Side-chain replacements in a minibinder against a nucleoid-associated protein

The starting design, a 94-residue minibinder, sat with its strands and a helix against nucleoid-associated protein SAMN05660706_11047 from Desulfallaceae. The strands covered a largely nonpolar patch, while the helix lay along a target strand and the loop preceding it. All structures and binding outcomes described here were computed, and none was measured experimentally.

Target sequence: MNNSPNMAGFMPLIQQLQEQLKQMTVKISAGEGAVQLIMNGNQEVVQLHFKPDLLKDPARLAELTVEAFNEGMRESKKMVREQLSKLTGGLNIPSVPGLI

Starting binder sequence: GIERVRARWRSGDEEIELDVAFDDRRIIIEAEAEDGAIRIDVVRRRDDDGRPILSITFESDDGEPVTVEIPHDQAEAFDRGIRSYIRALREEAQ

Backbone model:
């Protein structure tokens, strides 16, 4: 059997990192502030605000909500990758279930 | 069973009330402010190839519904995001 690193030895580090990432956030604004959200490093939405005017405009609310979620997902993934890079001295971490 | 969350947010001088009903396949969010209301209906579906997707429909009282589809490679993440949003509402609602 080969002695290559395996995901089981790597997973405790990732789980510890996930707990740290709950405390890190990105703020996303769409539609010039009409939709604002805060997402953490575990890709959890922890705050969402939208202007009441959007309740009259379902098409615009739909567009801005999807835009904000997508941008939040991208920024959260970027934040996680940057934090992992700092912890590993610049090495890329493979995709890991539960992070990305 | 069906779970429910009720929450209120303030936006300046206005208040938005949210009423969420959900189970493992569907989420219905009703948002209401003084002069407007919208229903958001999130449903797990399958695409033509049988892969899991989300269908999200935004509907006001007198407008046409708008449906967006979250493709299979993002559907689980969106579902998790929406459910984390519901959790955040519950925590803020007291």
């Amino acid at each position: 059997m080969n002695n290559s690193p395996n995901m089981a030895g790597f997973m405790p580090l990732i789980q510890q990192l996930q707990e740290q990432l709950k405390q890190m956030t990105v703020k996303i604004s769409a539609g010039e502030g009409a939709v604002q959200l805060i997402m953490n490093g575990n890709q959890e939405v922890v705050q969402l605000h939208f202007k009441p005017d959007l309740l009259k405009d379902p098409a615009r609310l739909a567009e801005l909500t999807v835009e904000a979620f997508n941008e939040g997902m991208r920024e959260s993934k970027k934040m996680v990758r940057e934090q992992l890079s700092k912890l590993t001295g610049g090495l890329n971490i493979p995709s890991v279930p539960g992070l990305i | 069973g069906i779970e429910r969350v009720r929450a209120r947010w303030r936006s300046g001088d206005e208040e938005i009330e949210l009423d969420v009903a959900f189970d493992d396949r569907r989420i219905i969010i009703e948002a209401e402010a003084e002069d407007g209301a919208i229903r958001i209906d999130v449903v797990r579906r399958r695409d033509d190839d049988g892969r899991p997707i989300l269908s999200i429909t935004f509907e006001s009282d007198d407008g046409e519904p708008v449906t967006v589809e979250i493709p299979h490679d993002q559907a689980e993440a969106f579902d998790r995001g929406i459910r984390s949003y519901i959790r955040a509402l519950r925590e803020e609602a007291q």

The first design combined G36→A, V66→A and G81→A, and its predicted interaction with the target was strengthened. On the binder's fourth strand, G36 had only grazed target L55, whereas alanine packed against L55 and K56. On the sixth strand, A66 kept the contact with target A59 and added P58, and in the helix A81 settled against target F69. Methyl groups may have suited these close-fitting sites, although no replacement could be credited alone. This became the parent sequence, the best so far and the basis for further changes.

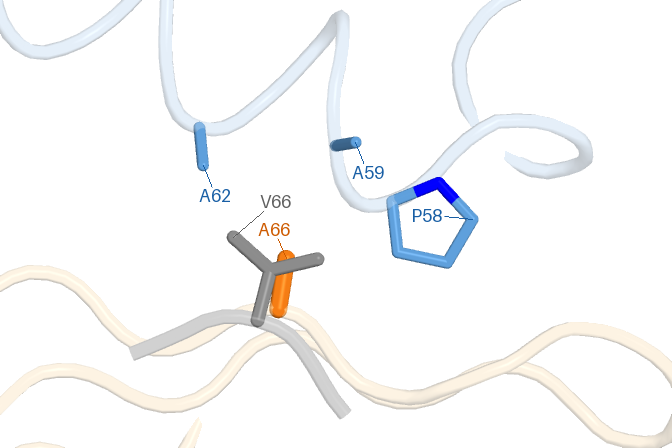
V66→A beside target P58, A59 and A62, with the old side chain gray, the new one orange and target residues blue. The close-ups each come from a single predicted structure, whose polar contacts are dashed; only those that persist from model to model count as bonds in the text.

For E64→W, predicted binding was much lower. The original loop glutamate made only marginal contact with target P58, and the variant had no reliable bound arrangement. So slight a contact did not explain the loss.

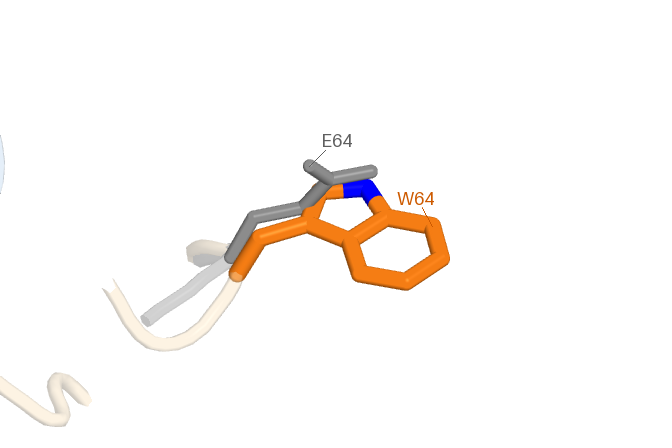
E64→W overlaid on the parent's pose, with no target residue close enough to draw.

V68→L weakened the modelled interaction. On the sixth strand, leucine retained valine's contact with target V66 and also reached A62, while binder A81 gained target V45. The added contacts did not account for the decline, though valine's greater preference for strands may have mattered.

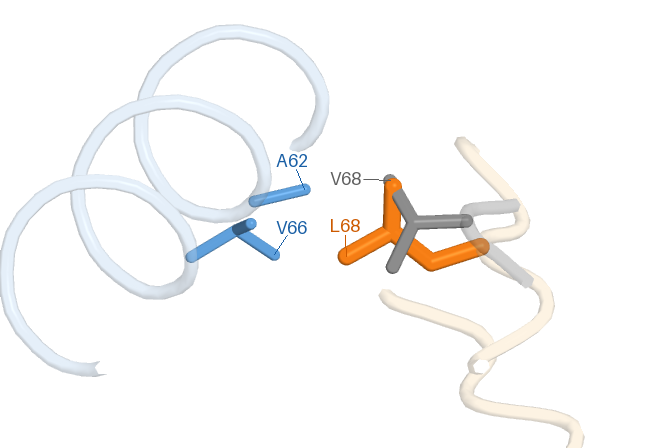
V68→L with target A62 and V66.

Under F78→M, expected affinity went down. Both side chains packed from the binder helix against target F69, so a rigid aromatic ring probably made a better partner for that phenylalanine than a flexible chain.

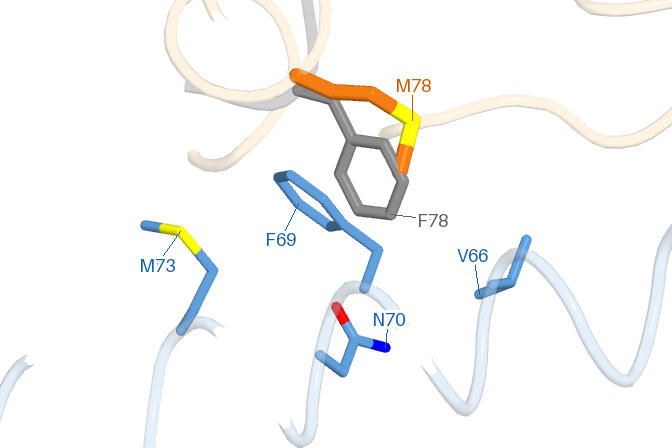
F78→M with target V66, F69, N70 and M73.

Introduced together, D35→H, A66→I and I70→M compromised predicted affinity. Loop residue 35 lost its salt bridge to target K56, and I66 touched target A59 but no longer P58. Binder positions 68 and 70 both lost touch with target V66. The causes could not be separated, but isoleucine resembled the original valine at binder position 66 in missing P58.

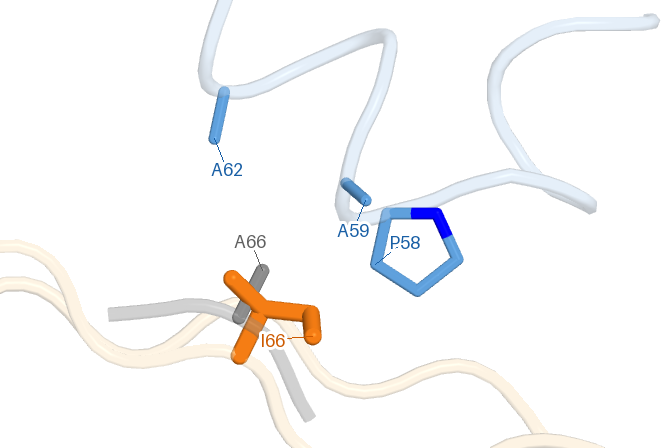
A66→I with target P58, A59 and A62.

With I38→M, the complex was predicted to be tighter than with the parent sequence. This fourth-strand position contacted target L55, P58 and L61 before and after, suggesting that unbranched methionine fitted the same nonpolar surface more comfortably. Elsewhere, binder A88 gained packing on target V46, while binder Y85 lost its contact with Q47 and its hydrogen bond to the L48 backbone. The replacement was carried forward.

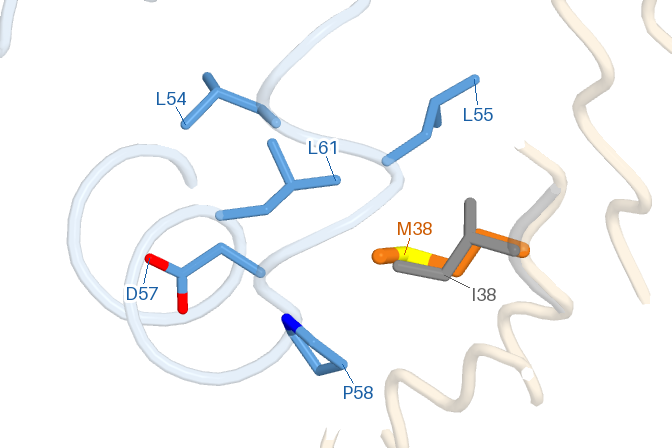
I38→M with target L54, L55, D57, P58 and L61.

In the design bearing A66→G, Y85→L and A88→I, the predicted interaction was greatly weakened, and no dependable pose emerged. In the parent, A66 had packed on target P58 and A59, and helix residues Y85 and A88 on target V45, L48 and V46. Losing a methyl group, losing a ring or crowding V46 could each have contributed.

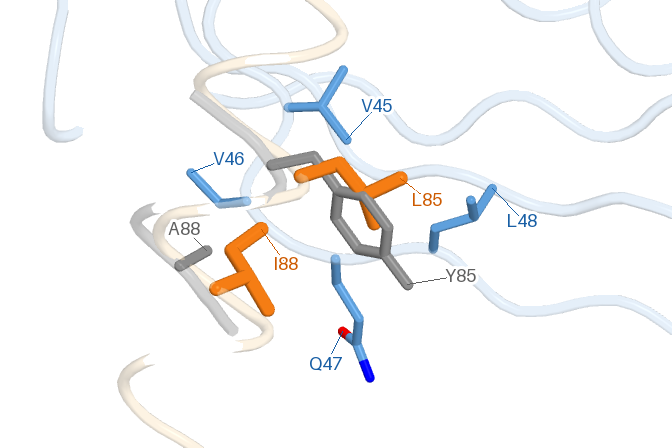
Y85→L and A88→I overlaid on the parent's pose, with target V45, V46, Q47 and L48.

For A31→P, computed binding was far lower. The third-strand alanine had rested against target L55, but the variant could not be placed with confidence. Proline lacks a backbone amide hydrogen and may have disrupted the sheet supporting the interface.

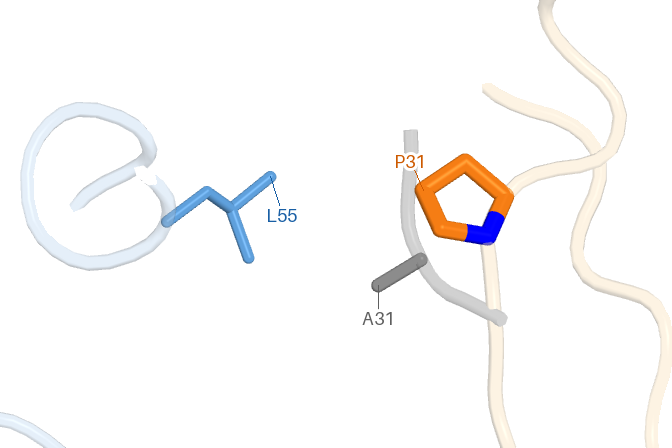
A31→P overlaid on the parent's pose, with target L55.

E14→D left the predicted interaction essentially alone. Either acid packed from the second strand against target P52, so length appeared to matter little. Binder Y85 regained its contacts with target Q47 and the L48 backbone without evident benefit, and the parent was kept.

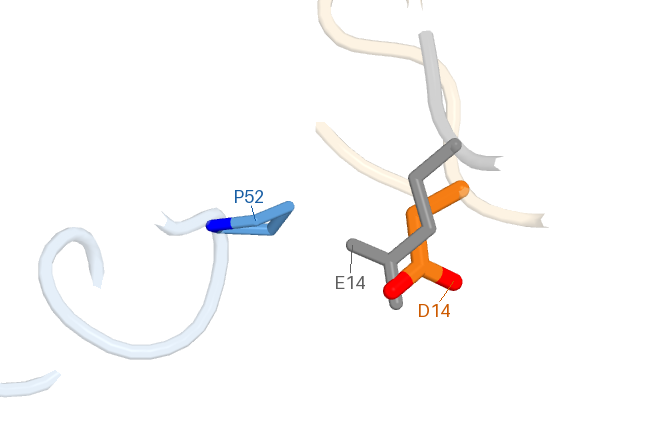
E14→D with target P52.

Under S84→G, modelled affinity went up. The helix serine had packed on target E44 and hydrogen-bonded to the V45 backbone, whereas glycine scarcely touched either. However, binder A81 and Y85 now made backbone-to-backbone hydrogen bonds with target V45, and binder R80 bonded to the backbone of target N42. Removing the side chain apparently let the helix approach more closely. This design became the parent sequence.

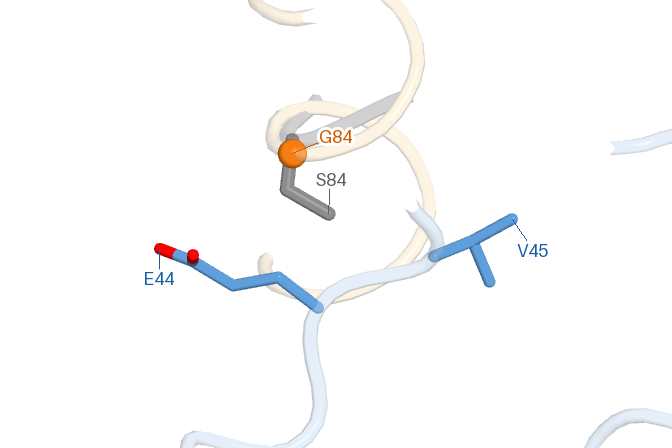
S84→G with target E44 and V45.

Together, A36→V, G84→S and Y85→K severely compromised predicted affinity, leaving no credible pose. Valine added bulk where alanine had met target L55 and K56, and serine reversed the preceding gain. Lysine put a charge where tyrosine had packed on target V45, Q47 and L48, plausibly a poor match, although its share of the loss was unknown.

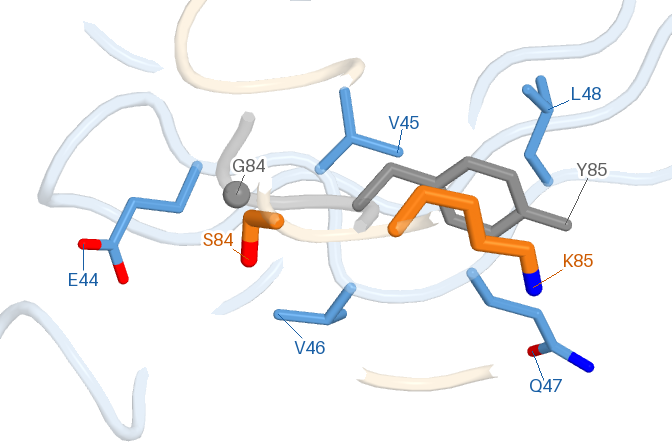
Y85→K and G84→S with target E44, V45, V46, Q47 and L48.

With G84→R, the complex was expected to be far looser than with the parent. Unlike glycine, arginine packed against target E44 and formed a salt bridge with it, and binder S11 and A81 also found new partners. Yet packing was lost between binder S11 and target P52, A77 and target M73, and F78 and target V66. As with serine, a side chain here seemed to hinder the seating of the binder.

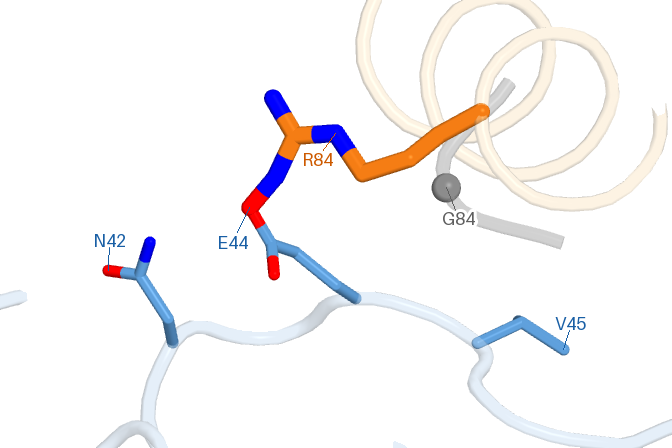
G84→R with target N42, E44 and V45.

In the D35→N variant, the predicted interaction was roughly preserved. The loop's salt bridge to target K56 gave way to a glancing contact, and binder Y85 lost its hydrogen bond to target L48. Neither appeared essential, which suggested that the lost bridge alone had not caused the decline in the D35→H combination. The parent remained unchanged.

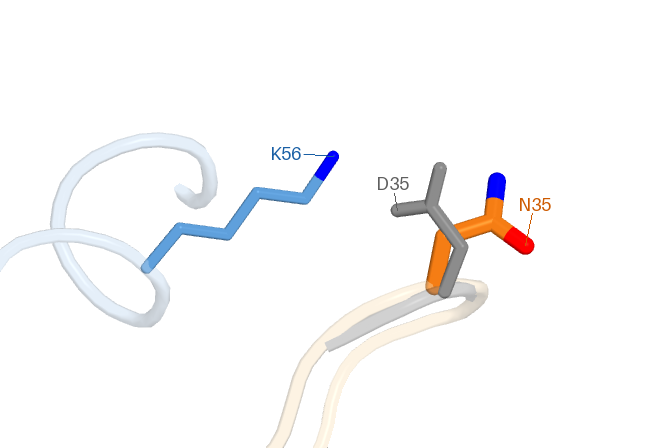
D35→N with target K56.

For F58→Y, predicted binding was sharply lower, with no trustworthy pose. The fifth-strand phenylalanine had packed against target P58, L61 and A62. Tyrosine adds only a hydroxyl, which probably found neither room nor a hydrogen-bonding partner on this nonpolar surface.

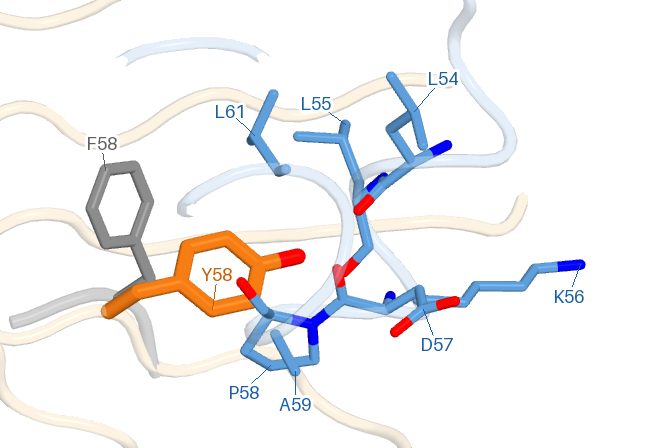
F58→Y overlaid on the parent's pose, with target L54, L55, K56, D57, P58, A59 and L61.

A37→S made little difference to the modelled interaction and was not retained. Both residues merely brushed target L55, consistent with a fourth-strand side chain pointing away from the interface.

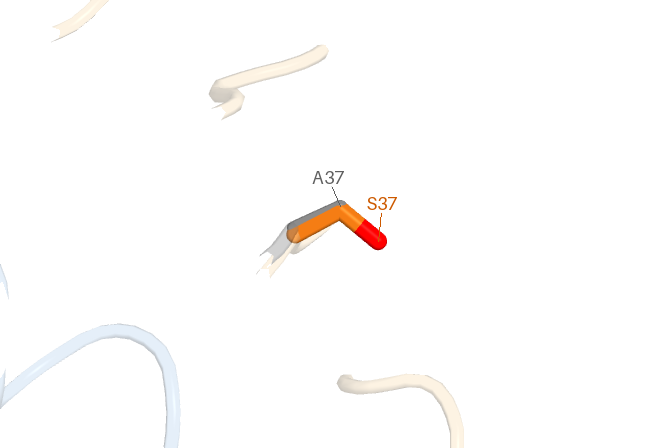
A37→S, with no target residue close enough to draw.

Under W9→Y, expected affinity went up. On the first strand, tryptophan had packed on target H49 and F50; tyrosine kept H49 and hydrogen-bonded to the F50 backbone. Binder I40 took over from I16 in packing on target F50, and S60 reached target K56, while F78 lost target V66 and N70. The smaller ring and the new hydrogen bond plausibly suited this strand of the target. The replacement entered the parent sequence.

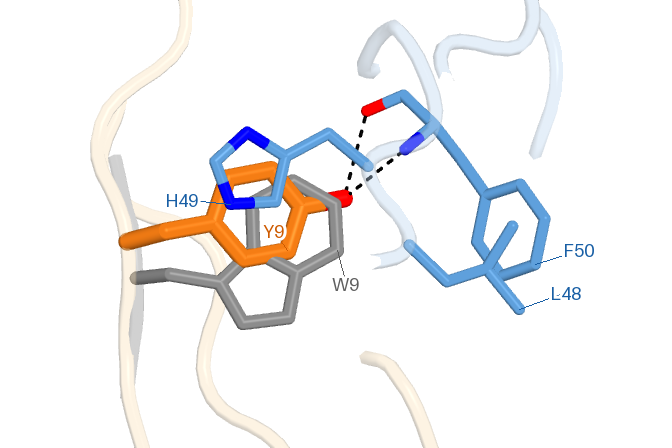
W9→Y with target L48, H49 and F50.

Introduced into the binder, S11→D left predicted affinity about the same. The first-strand aspartate kept serine's packing on target P52 and added a salt bridge to K51, perhaps too exposed to solvent to contribute much. It was not adopted.

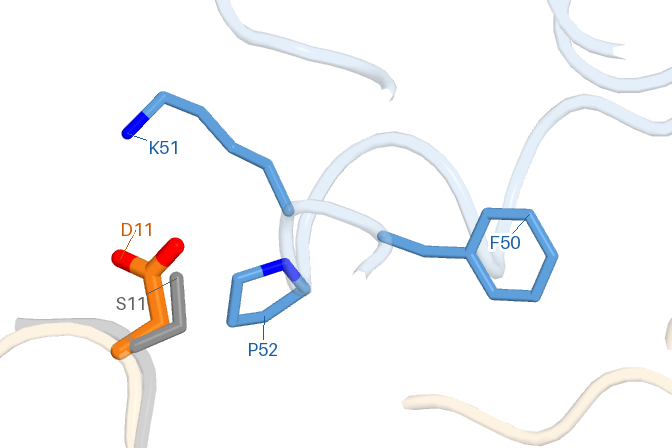
S11→D with target F50, K51 and P52.

The best design overall therefore carried W9→Y, G36→A, I38→M, V66→A, G81→A and S84→G. Its interface was modelled with confidence, and its predicted binding was far better than that of the starting design.

Final binder sequence: GIERVRARYRSGDEEIELDVAFDDRRIIIEAEAEDAAMRIDVVRRRDDDGRPILSITFESDDGEPATVEIPHDQAEAFDRAIRGYIRALREEAQ

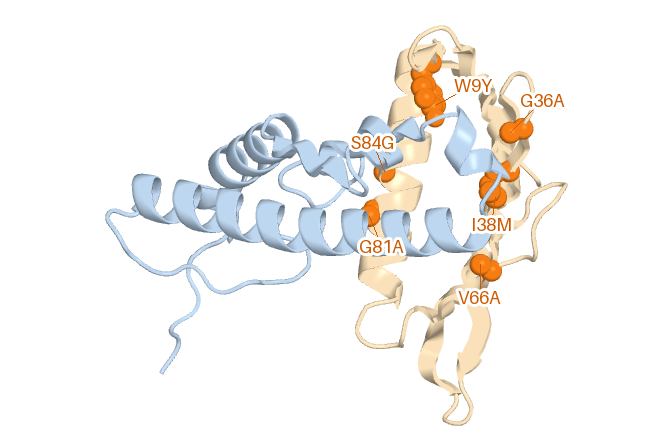
The final complex, with the target pale blue, the binder pale orange and side chains differing from the start as orange spheres.

Overall, the predictions favored close nonpolar packing over target L55, P58, L61 and A62, supplied by methionine at binder position 38, phenylalanine at 58 and alanine at 31. Alanines at 36, 66 and 81 were favored as a group. Valine at binder position 68 suited target V66, and phenylalanine at 78 suited target F69. Along target V45 to F50, the preferred arrangement had tyrosine at binder position 9 and glycine at 84, permitting hydrogen bonds to the target backbone. Binder Y85 also packed there, although it was never replaced alone.

The predictions argued against a hydroxyl on the ring at binder position 58, proline at 31, tryptophan at 64 and serine or arginine at 84. Salt bridges to target K51 and K56 made little difference, and one to E44 did not rescue arginine at 84. In these models, fit and access to the target backbone mattered more than added bulk or charge.